Redesigning a nanobody against a DUF3906 family protein

The target is a DUF3906 family protein from Bacillota: MRRIQFACLEQTIHFTMKEDIPHDEAQHYLRLEVEEYKNRMQAKRVKHRVLEEIEQPDGTILLKIKKQYNAYPCGTYLED

The starting nanobody, numbered sequentially rather than by an antibody scheme, is: QVQLVESGGGSVQPGGSLRLSCVVSGYTDDVALMGWFRQVPGKGLEWVSGISTFTGGTYYADSVKGRFTISQDNAKNTVYLQMNSLKPEDTAMYYCAALSLDLDYGRSEHYWGKGTQVTVSS

This is the structural model for those sequences.
């Protein structure tokens, strides 16, 4: 019998590059990484909701997200 | 671990064509995006093109759009970059790259080949 009935992760994920890439080009590529992160969640059927996607002046991207944790039902946690 | 081996570089005159190949091996289950970067002498890495392993969607930097075509052959574990209408500014070391995503730990990792030189000059 499961003790947790509902769970949801709220994460802020910082997409950066370690390599020496100019900020404008890094941000262009990092948008693709963010899109592929979303595509992979959808492909694996991980329930999720994107709260914010913030492109920062240094060329990096913050993704604020709620997502399913360990196959637990999300209940109302994906709602605002 | 993911291993990447590029080939197909060389010298060509402006307007010419080359096809780069990248053979992919190792643990590829988490590889979400394959692509190409290039390094022009005196500058950092520049992203060139990418292909999603899940959707097959293709992506190009503005500087190469319409001239370069990325593709994959899953039977050969190979990603290709067909480069047409080459210009002197395309001269660079070209690196194959793989983006591995681990959703459980929220972690991404890039794997790189050793590079193949492309030179476009008269």
């Amino acid at each position: 019998m499961r003790r947790i009935q509902f769970a949801c992760l709220e994460q802020t994920i910082h997409f950066t590059m370690k390599e020496d890439i100019p900020h404008d080009e890094a941000q262009h590529y990092l948008r693709l990484e963010v899109e592929e992160y979303k595509n992979r969640m959808q492909a694996k059927r991980v329930k999720h909701r994107v709260l914010e996607e913030i492109e920062q002046p240094d060329g990096t991207i913050l993704l604020k997200i709620k997502k399913q944790y360990n196959a637990y039902p999300c209940g109302t946690y994906l709602e605002d | 671990q993911v291993q990447l081996v590029e080939s197909g570089g060389g010298s060509v005159q402006p307007g010419g064509s080359l096809r780069l190949s990248c053979v992919v091996s190792g643990y590829t289950d988490d590889v979400a995006l394959m692509g190409w970067f290039r390094q022009v002498p005196g500058k950092g890495l520049e992203w060139v093109s990418g292909i999603s392993t899940f959707t097959g969607g293709t992506y190009y930097a503005d500087s190469v759009k319409g001239r370069f075509t990325i593709s994959q052959d899953n039977a050969k574990n190979t990603v290709y970059l067909q480069m047409n209408s080459l210009k002197p500014e395309d001269t660079a070391m070209y690196y194959c790259a793989a983006l591995s995503l681990d959703l459980d730990y929220g972690r991404s990792e890039h794997y790189w080949g050793k590079g193949t030189q492309v030179t476009v000059s008269s």

Every complex described here is modelled, and every binding outcome is a prediction drawn from those models, not a measurement.

The first candidate swaps the binder's leucine 33 to glycine, serine 52 to asparagine, glycine 106 to glutamate and histidine 110 to asparagine. Leu33 in CDR1 rests on target Tyr29 and Glu36, and Ser52 in CDR2 hydrogen-bonds to that glutamate. In CDR3, Gly106 grazes target Tyr37, while His110 touches target Met17 and hydrogen-bonds to Tyr29 and Glu33. For this variant, predicted binding deteriorates sharply, so the starting sequence remains the working design. The candidate cannot be placed reliably on the target, and no single swap can be blamed.

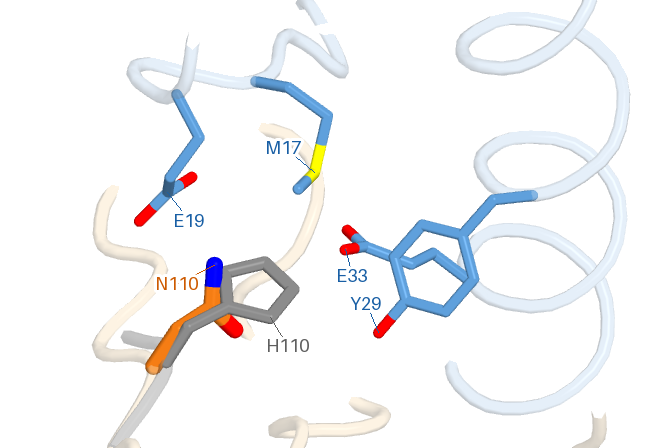
Histidine 110 to asparagine, overlaid on the starting pose, with the old side chain gray, the new one orange and target Met17, Glu19, Tyr29 and Glu33 blue. Dashes in these pictures mark polar contacts in a single prediction; a bond that most other predictions lack is treated as absent in the text.

Next comes leucine 101 to phenylalanine, at a CDR3 position lying against target Glu36 and Tyr37. The takeaway is that predicted binding holds steady, and the swap is not kept. The ring also reaches target Glu33 and Arg40, while binder Ser108 replaces His110 as a hydrogen-bond partner of Glu33. Wider contact alone apparently brings no advantage.

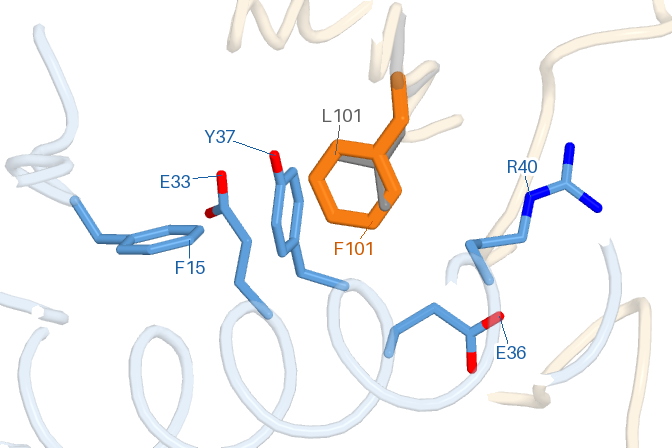
Leucine 101 to phenylalanine, with target Phe15, Glu33, Glu36, Tyr37 and Arg40.

The third candidate changes aspartate 30 to glycine in CDR1 and tyrosine 59 to histidine in CDR2. Asp30 forms a salt bridge with target Arg40, and Tyr59 leans on target Leu32. The expected effect is neither stronger nor weaker binding, so the working design stays. Gly30 hydrogen-bonds to Arg40 through its backbone and His59 still covers Leu32, which may make both adequate substitutes.

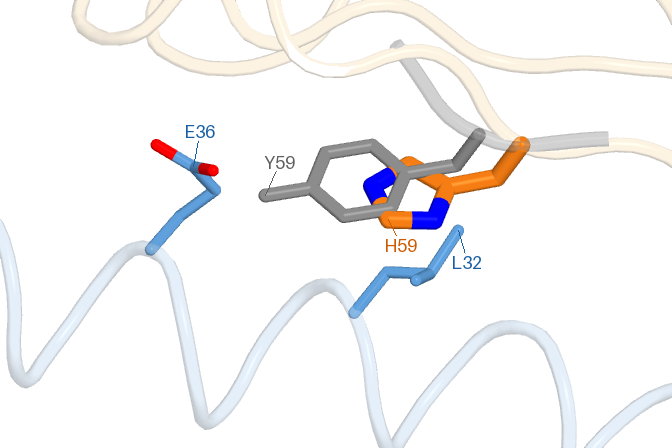
Tyrosine 59 to histidine, with target Leu32 and Glu36.

Leucine 101 to phenylalanine returns alongside alanine 32 to serine, threonine 58 to alanine and serine 100 to threonine. Of these added positions, only Ala32 in CDR1 brushes the target, at Glu36. Computed affinity comes out even with the working design, and nothing is carried forward. Phe101 touches target Phe15, Glu33, Glu36 and Tyr37, while the other new residues make little or no contact and probably contribute little.

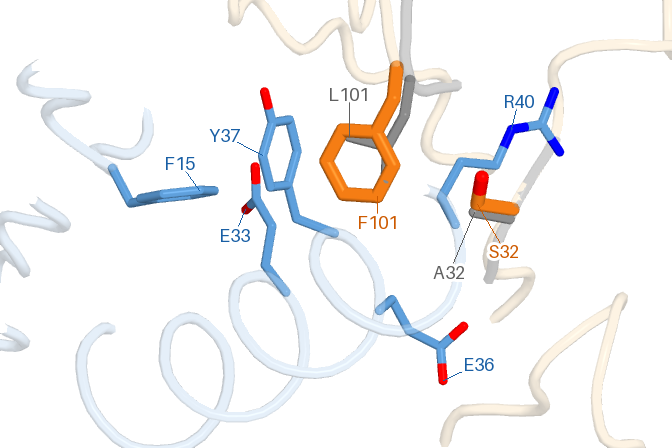
Leucine 101 to phenylalanine and alanine 32 to serine, with target Phe15, Glu36, Tyr37 and Arg40.

Another candidate swaps phenylalanine 54 to methionine in CDR2 and glycine 106 to proline. Phe54 has no stable contact, and Gly106 only skims target Tyr37. Predicted binding persists unchanged, and neither swap is kept. Met54 lies on target Asn39, Arg40 and Ala43, and Pro106 meets target Ile13. The contacts do not explain why these additions bring no gain.

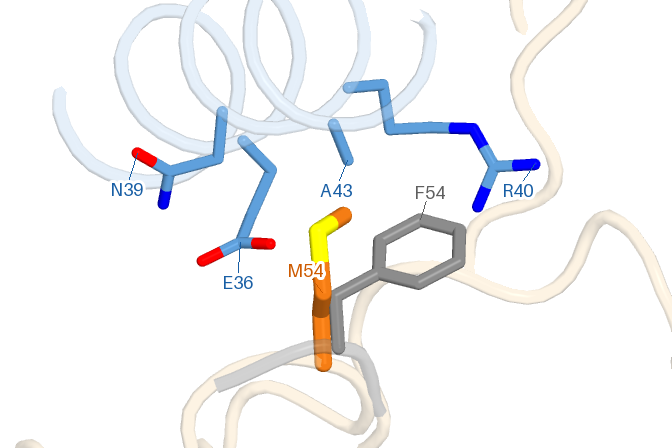
Phenylalanine 54 to methionine, with target Asn39, Arg40 and Ala43.

The sixth candidate combines serine 52 to histidine, leucine 103 to aspartate, serine 108 to tyrosine and histidine 110 to arginine. In CDR3, Leu103 sits against target Tyr37, Arg40 and Met41, and Ser108 grazes target Glu33. Ser52 and His110 hold their original hydrogen bonds. The upshot is that modelled binding holds steady, leaving the working design in place. Asp103 pairs with target Lys44, Arg110 pairs with target Glu33, Tyr108 covers target Ile13 and Phe15, and His52 bonds to the backbone of target Leu32. These gains may be offset by losses, including the leucine's nonpolar packing.

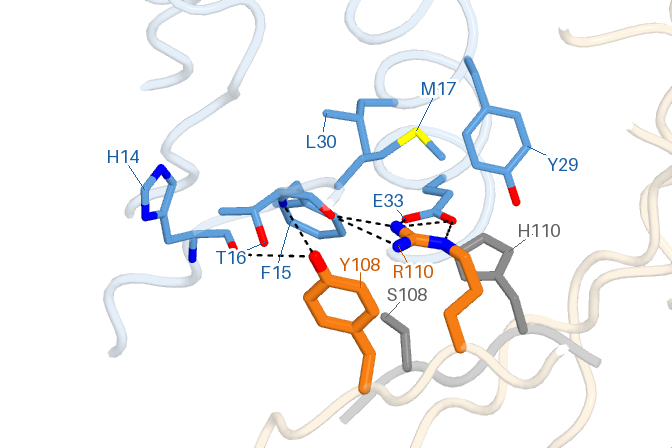
Histidine 110 to arginine and serine 108 to tyrosine, with target His14, Phe15, Thr16 and Glu33.

Leucine 99 to histidine alters a CDR3 residue that rests on target Glu33. The predicted effect is stronger binding, and this becomes the working design. His99 keeps the contact and adds a hydrogen bond, plausibly suiting a carboxylate better than leucine does. Its neighbors adjust too: binder Leu101 reaches target Phe15, while His110 lets go of target Tyr29.

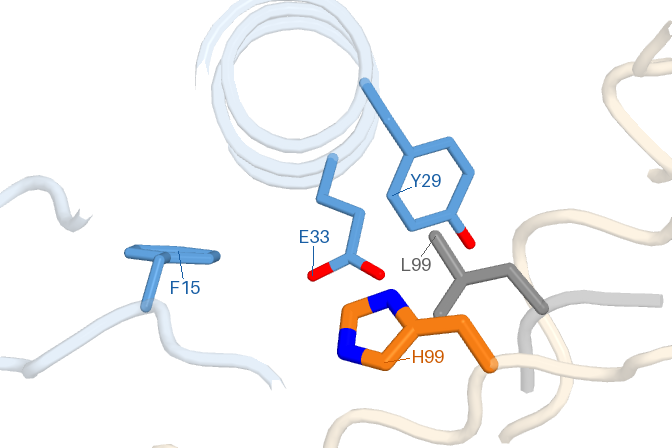
Leucine 99 to histidine, with target Phe15, Tyr29 and Glu33.

Histidine 110 to arginine is now tried alone. His110 touches target Met17 and hydrogen-bonds to Glu33. Predicted affinity comes out far behind the working design, and the swap is dropped. Yet Arg110 looks well placed, forming salt bridges with target Glu19 and Glu33 and bonding to the Thr16 backbone. Elsewhere, binder Leu101 loses target Phe15, and both Asp30 and Leu101 lose backbone bonds to target Arg40. Perhaps Arg110 and His99, both engaging the same glutamate, cannot be accommodated without shifting the loops.

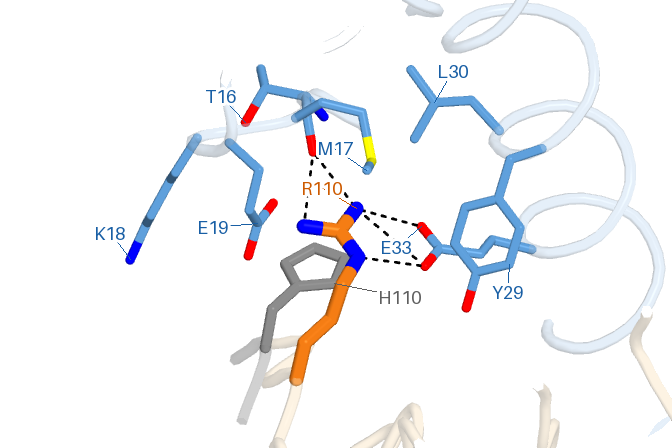
Histidine 110 to arginine, with target Thr16, Met17, Glu19 and Glu33.

The ninth candidate swaps tyrosine 59 to phenylalanine, leucine 103 to isoleucine, aspartate 104 to leucine and tyrosine 105 to arginine. Tyr59 touches target Leu32, Leu103 touches target Tyr37, Arg40 and Lys44, and the backbone of binder residues 103 to 105 bonds to target Gln11, Tyr37 and Lys67. Binding is expected to deteriorate, so the swaps are discarded. Phe59 and Ile103 retain similar packing, but Leu104 and Arg105 have no lasting contact. This stretch of CDR3 may have loosened, though the responsible swap is not isolated.

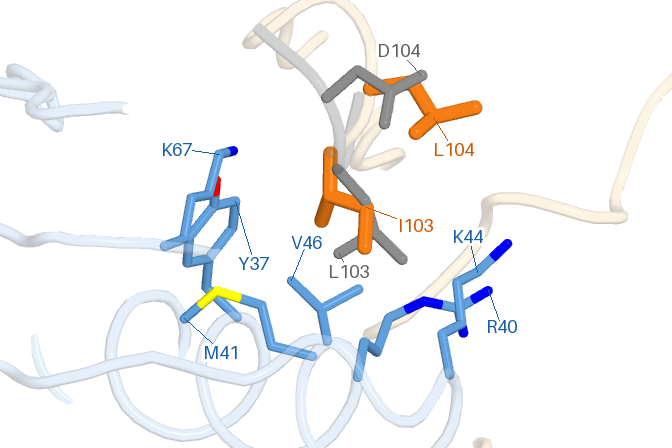
Leucine 103 to isoleucine and aspartate 104 to leucine, with target Tyr37, Met41, Lys44 and Lys67.

The next combines phenylalanine 54 to leucine, histidine 99 to alanine, leucine 101 to phenylalanine and histidine 110 to arginine. In the working design, Phe54 touches target Ala43, both histidines bond to target Glu33, and Leu101 lies on target Phe15 and Tyr37. The takeaway is that predicted binding improves, and all four swaps are carried forward. Leu54 spreads over target Asn39, Arg40 and Ala43, Ala99 touches target Glu33, and Phe101 adds target Glu33 and Glu36. Arg110 makes the same contacts as when it was tried alone, so its surroundings seem to matter. Small Ala99 may leave it room, but the credit belongs to the combination.

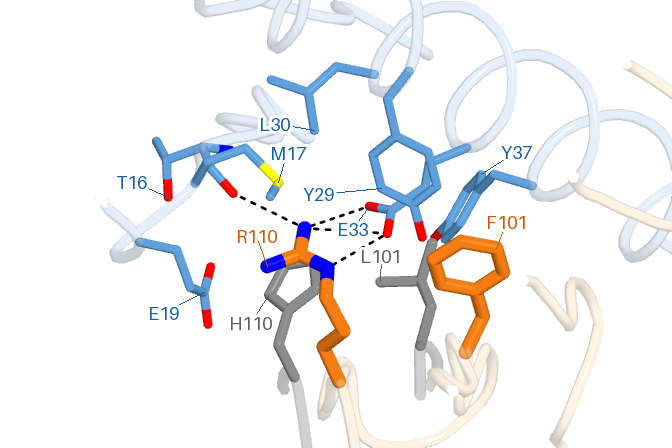
Leucine 101 to phenylalanine and histidine 110 to arginine, with target Met17, Glu19, Glu33 and Tyr37.

Phenylalanine 101 to serine is then paired with leucine 103 to tyrosine. Phe101 covers target Phe15, Glu33, Glu36 and Tyr37, and Leu103 continues along the target helix to Lys44. The expected effect is weaker binding, and the working design stands. Ser101 only skims target Tyr37 and Arg40, whereas Tyr103 keeps much of the leucine's packing and reaches target Val46. Losing the ring at 101 is the likelier cause, since a small polar side chain cannot cover that surface.

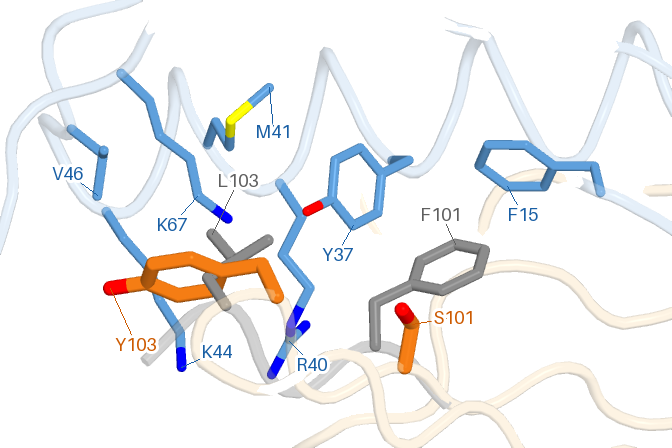
Leucine 103 to tyrosine and phenylalanine 101 to serine, with target Phe15, Tyr37, Met41 and Val46.

The twelfth candidate changes tyrosine 105 to arginine and serine 108 to alanine, at CDR3 positions that currently have no stable contact. Its computed affinity comes out ahead, making it the working design. Ala108 settles against target Phe15, Arg105 brushes target Gln11, and binder Asp104 regains its backbone bond to that glutamine. A methyl group suits an aromatic surface and the loop may sit better, though the two swaps cannot be separated.

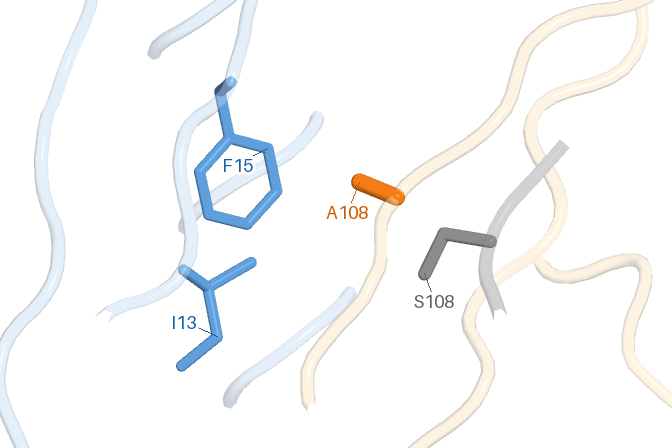
Serine 108 to alanine, with target Ile13 and Phe15.

Next come serine 52 to arginine, alanine 99 to histidine, alanine 108 to leucine and arginine 110 to lysine. Ser52 bonds to target Glu36, the alanines touch target Glu33 and Phe15 respectively, and Arg110 spans target Thr16, Met17, Glu19, Tyr29 and Glu33. Predicted binding deteriorates greatly, and none is kept. Arg52 forms salt bridges with target Glu35 and Glu36, His99 bonds to target Tyr29 and Glu33, and Leu108 adds target Tyr37, but Lys110 retains only target Thr16 and Glu33. Crowding is a possible cause, and His99 again accompanies a long cation at 110.

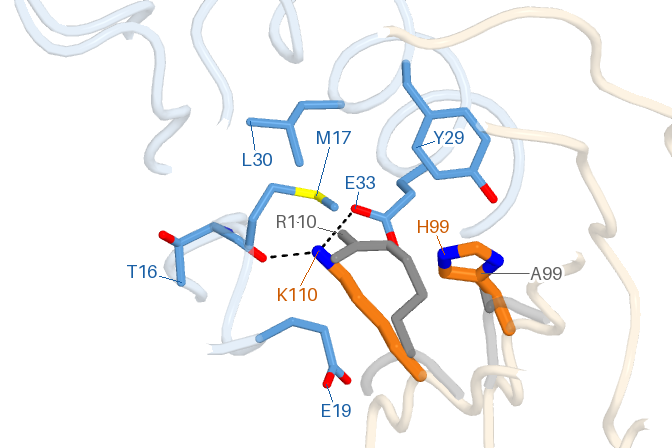
Arginine 110 to lysine and alanine 99 to histidine, with target Thr16, Glu19, Tyr29 and Glu33.

Another candidate swaps threonine 53 to valine, leucine 54 to arginine, leucine 103 to valine and arginine 110 to asparagine. Thr53 in CDR2 has no regular partner, Leu54 touches target Asn39 and Ala43, Leu103 touches target Tyr37, Arg40 and Met41, and Arg110 bridges target Glu19 and Glu33. The upshot is that modelled binding deteriorates, so the working design stays. Val53 remains uninvolved and Val103 preserves the packing, but Arg54 makes only glancing contact and Asn110 keeps just target Thr16 and Glu33. The binder's framework Leu45 also loses target Glu19 and Asp20, suggesting a cost spread over several sites.

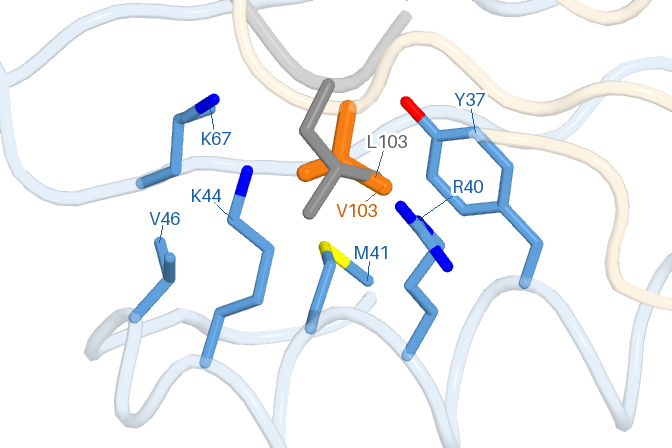
Leucine 103 to valine, with target Tyr37, Arg40, Met41, Lys44 and Lys67.

Alanine 99 to leucine and arginine 110 to tyrosine replace two residues that share target Glu33. The predicted effect is much weaker binding, and both are dropped. Both new residues still touch that glutamate, and Tyr110 keeps target Met17 and Tyr29, but the arginine's salt bridges are gone. Binder Ala108 and Trp112 also lose target Phe15 and Met17 respectively, as though two bulky neighbors displace the loop.

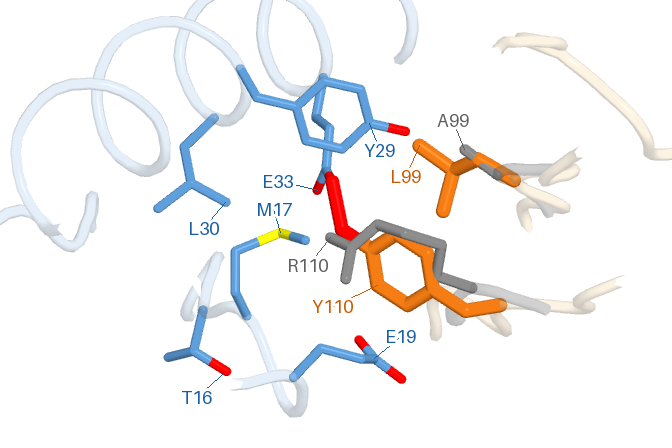
Arginine 110 to tyrosine and alanine 99 to leucine, with target Met17, Glu19, Tyr29 and Glu33.

The sixteenth candidate swaps arginine 105 to glutamine and arginine 110 to leucine. Arg105 grazes target Gln11, while Arg110 combines its polar bonds with packing against target Met17 and Tyr29. Predicted affinity comes out even, and the working design is retained. Gln105 makes the same light contact, and Leu110 keeps only the packing. The salt bridges therefore seem dispensable when a suitable nonpolar side chain sits here alongside Ala99.

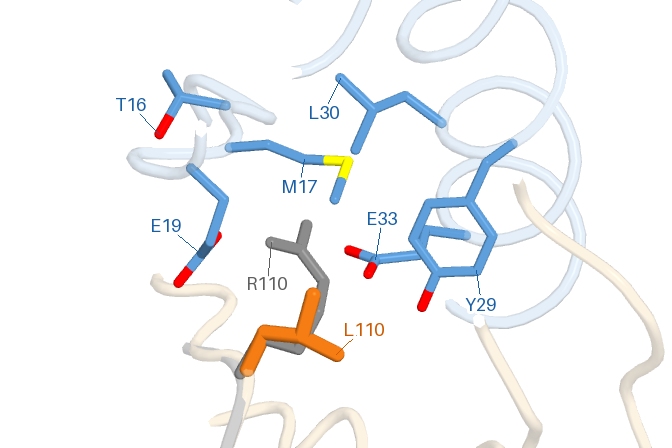
Arginine 110 to leucine, with target Met17, Glu19, Tyr29 and Glu33.

The best design overall is the twelfth candidate, which has a confidently modelled interface and is predicted to bind far better than the start. It differs by Leu54, Ala99, Phe101, Arg105, Ala108 and Arg110, and its sequence is: QVQLVESGGGSVQPGGSLRLSCVVSGYTDDVALMGWFRQVPGKGLEWVSGISTLTGGTYYADSVKGRFTISQDNAKNTVYLQMNSLKPEDTAMYYCAAASFDLDRGRAERYWGKGTQVTVSS

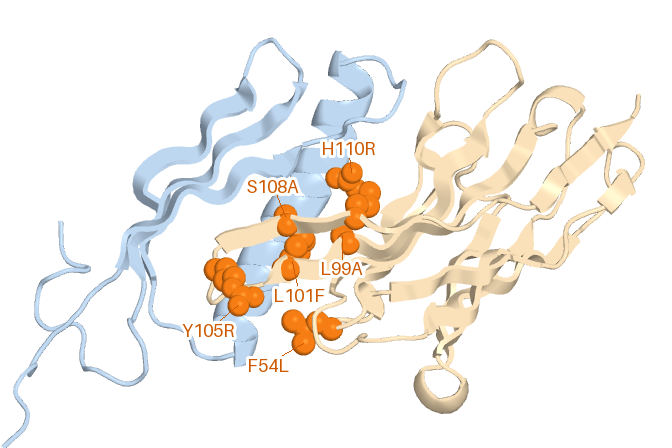
The final complex, with the target pale blue, the binder pale orange and the side chains that differ from the start as orange spheres.

The predictions favor a binder that covers the target's helical face from Glu25 to Lys44, together with nearby Phe15, Met17 and Glu19. Binder Leu33 and framework Phe37, Leu45, Trp47 and Trp112 supply a largely nonpolar base, while Ser52 hydrogen-bonds to target Glu36 and Asp29 and Asp30 meet target Arg40. CDR3 carries much of the rest. The favored pattern has a large nonpolar residue at 101, leucine at 103, alanine at 108 against target Phe15, and a backbone able to bond to target Gln11 and Lys67. Leucine at 54 adds packing from CDR2. Most of these preferences come from combined swaps and remain inferences.

Binder positions 99 and 110 are best chosen together. The predictions favor small alanine at 99 with arginine or leucine at 110, lying against target Met17 and Tyr29, although histidine at 99 helps when 110 is also histidine. They disfavor candidates that pair His99 with arginine or lysine at 110, pair Leu99 with Tyr110, or put a small polar residue at 101 or 110. Extra salt bridges alone are a poor guide to predicted affinity for this target.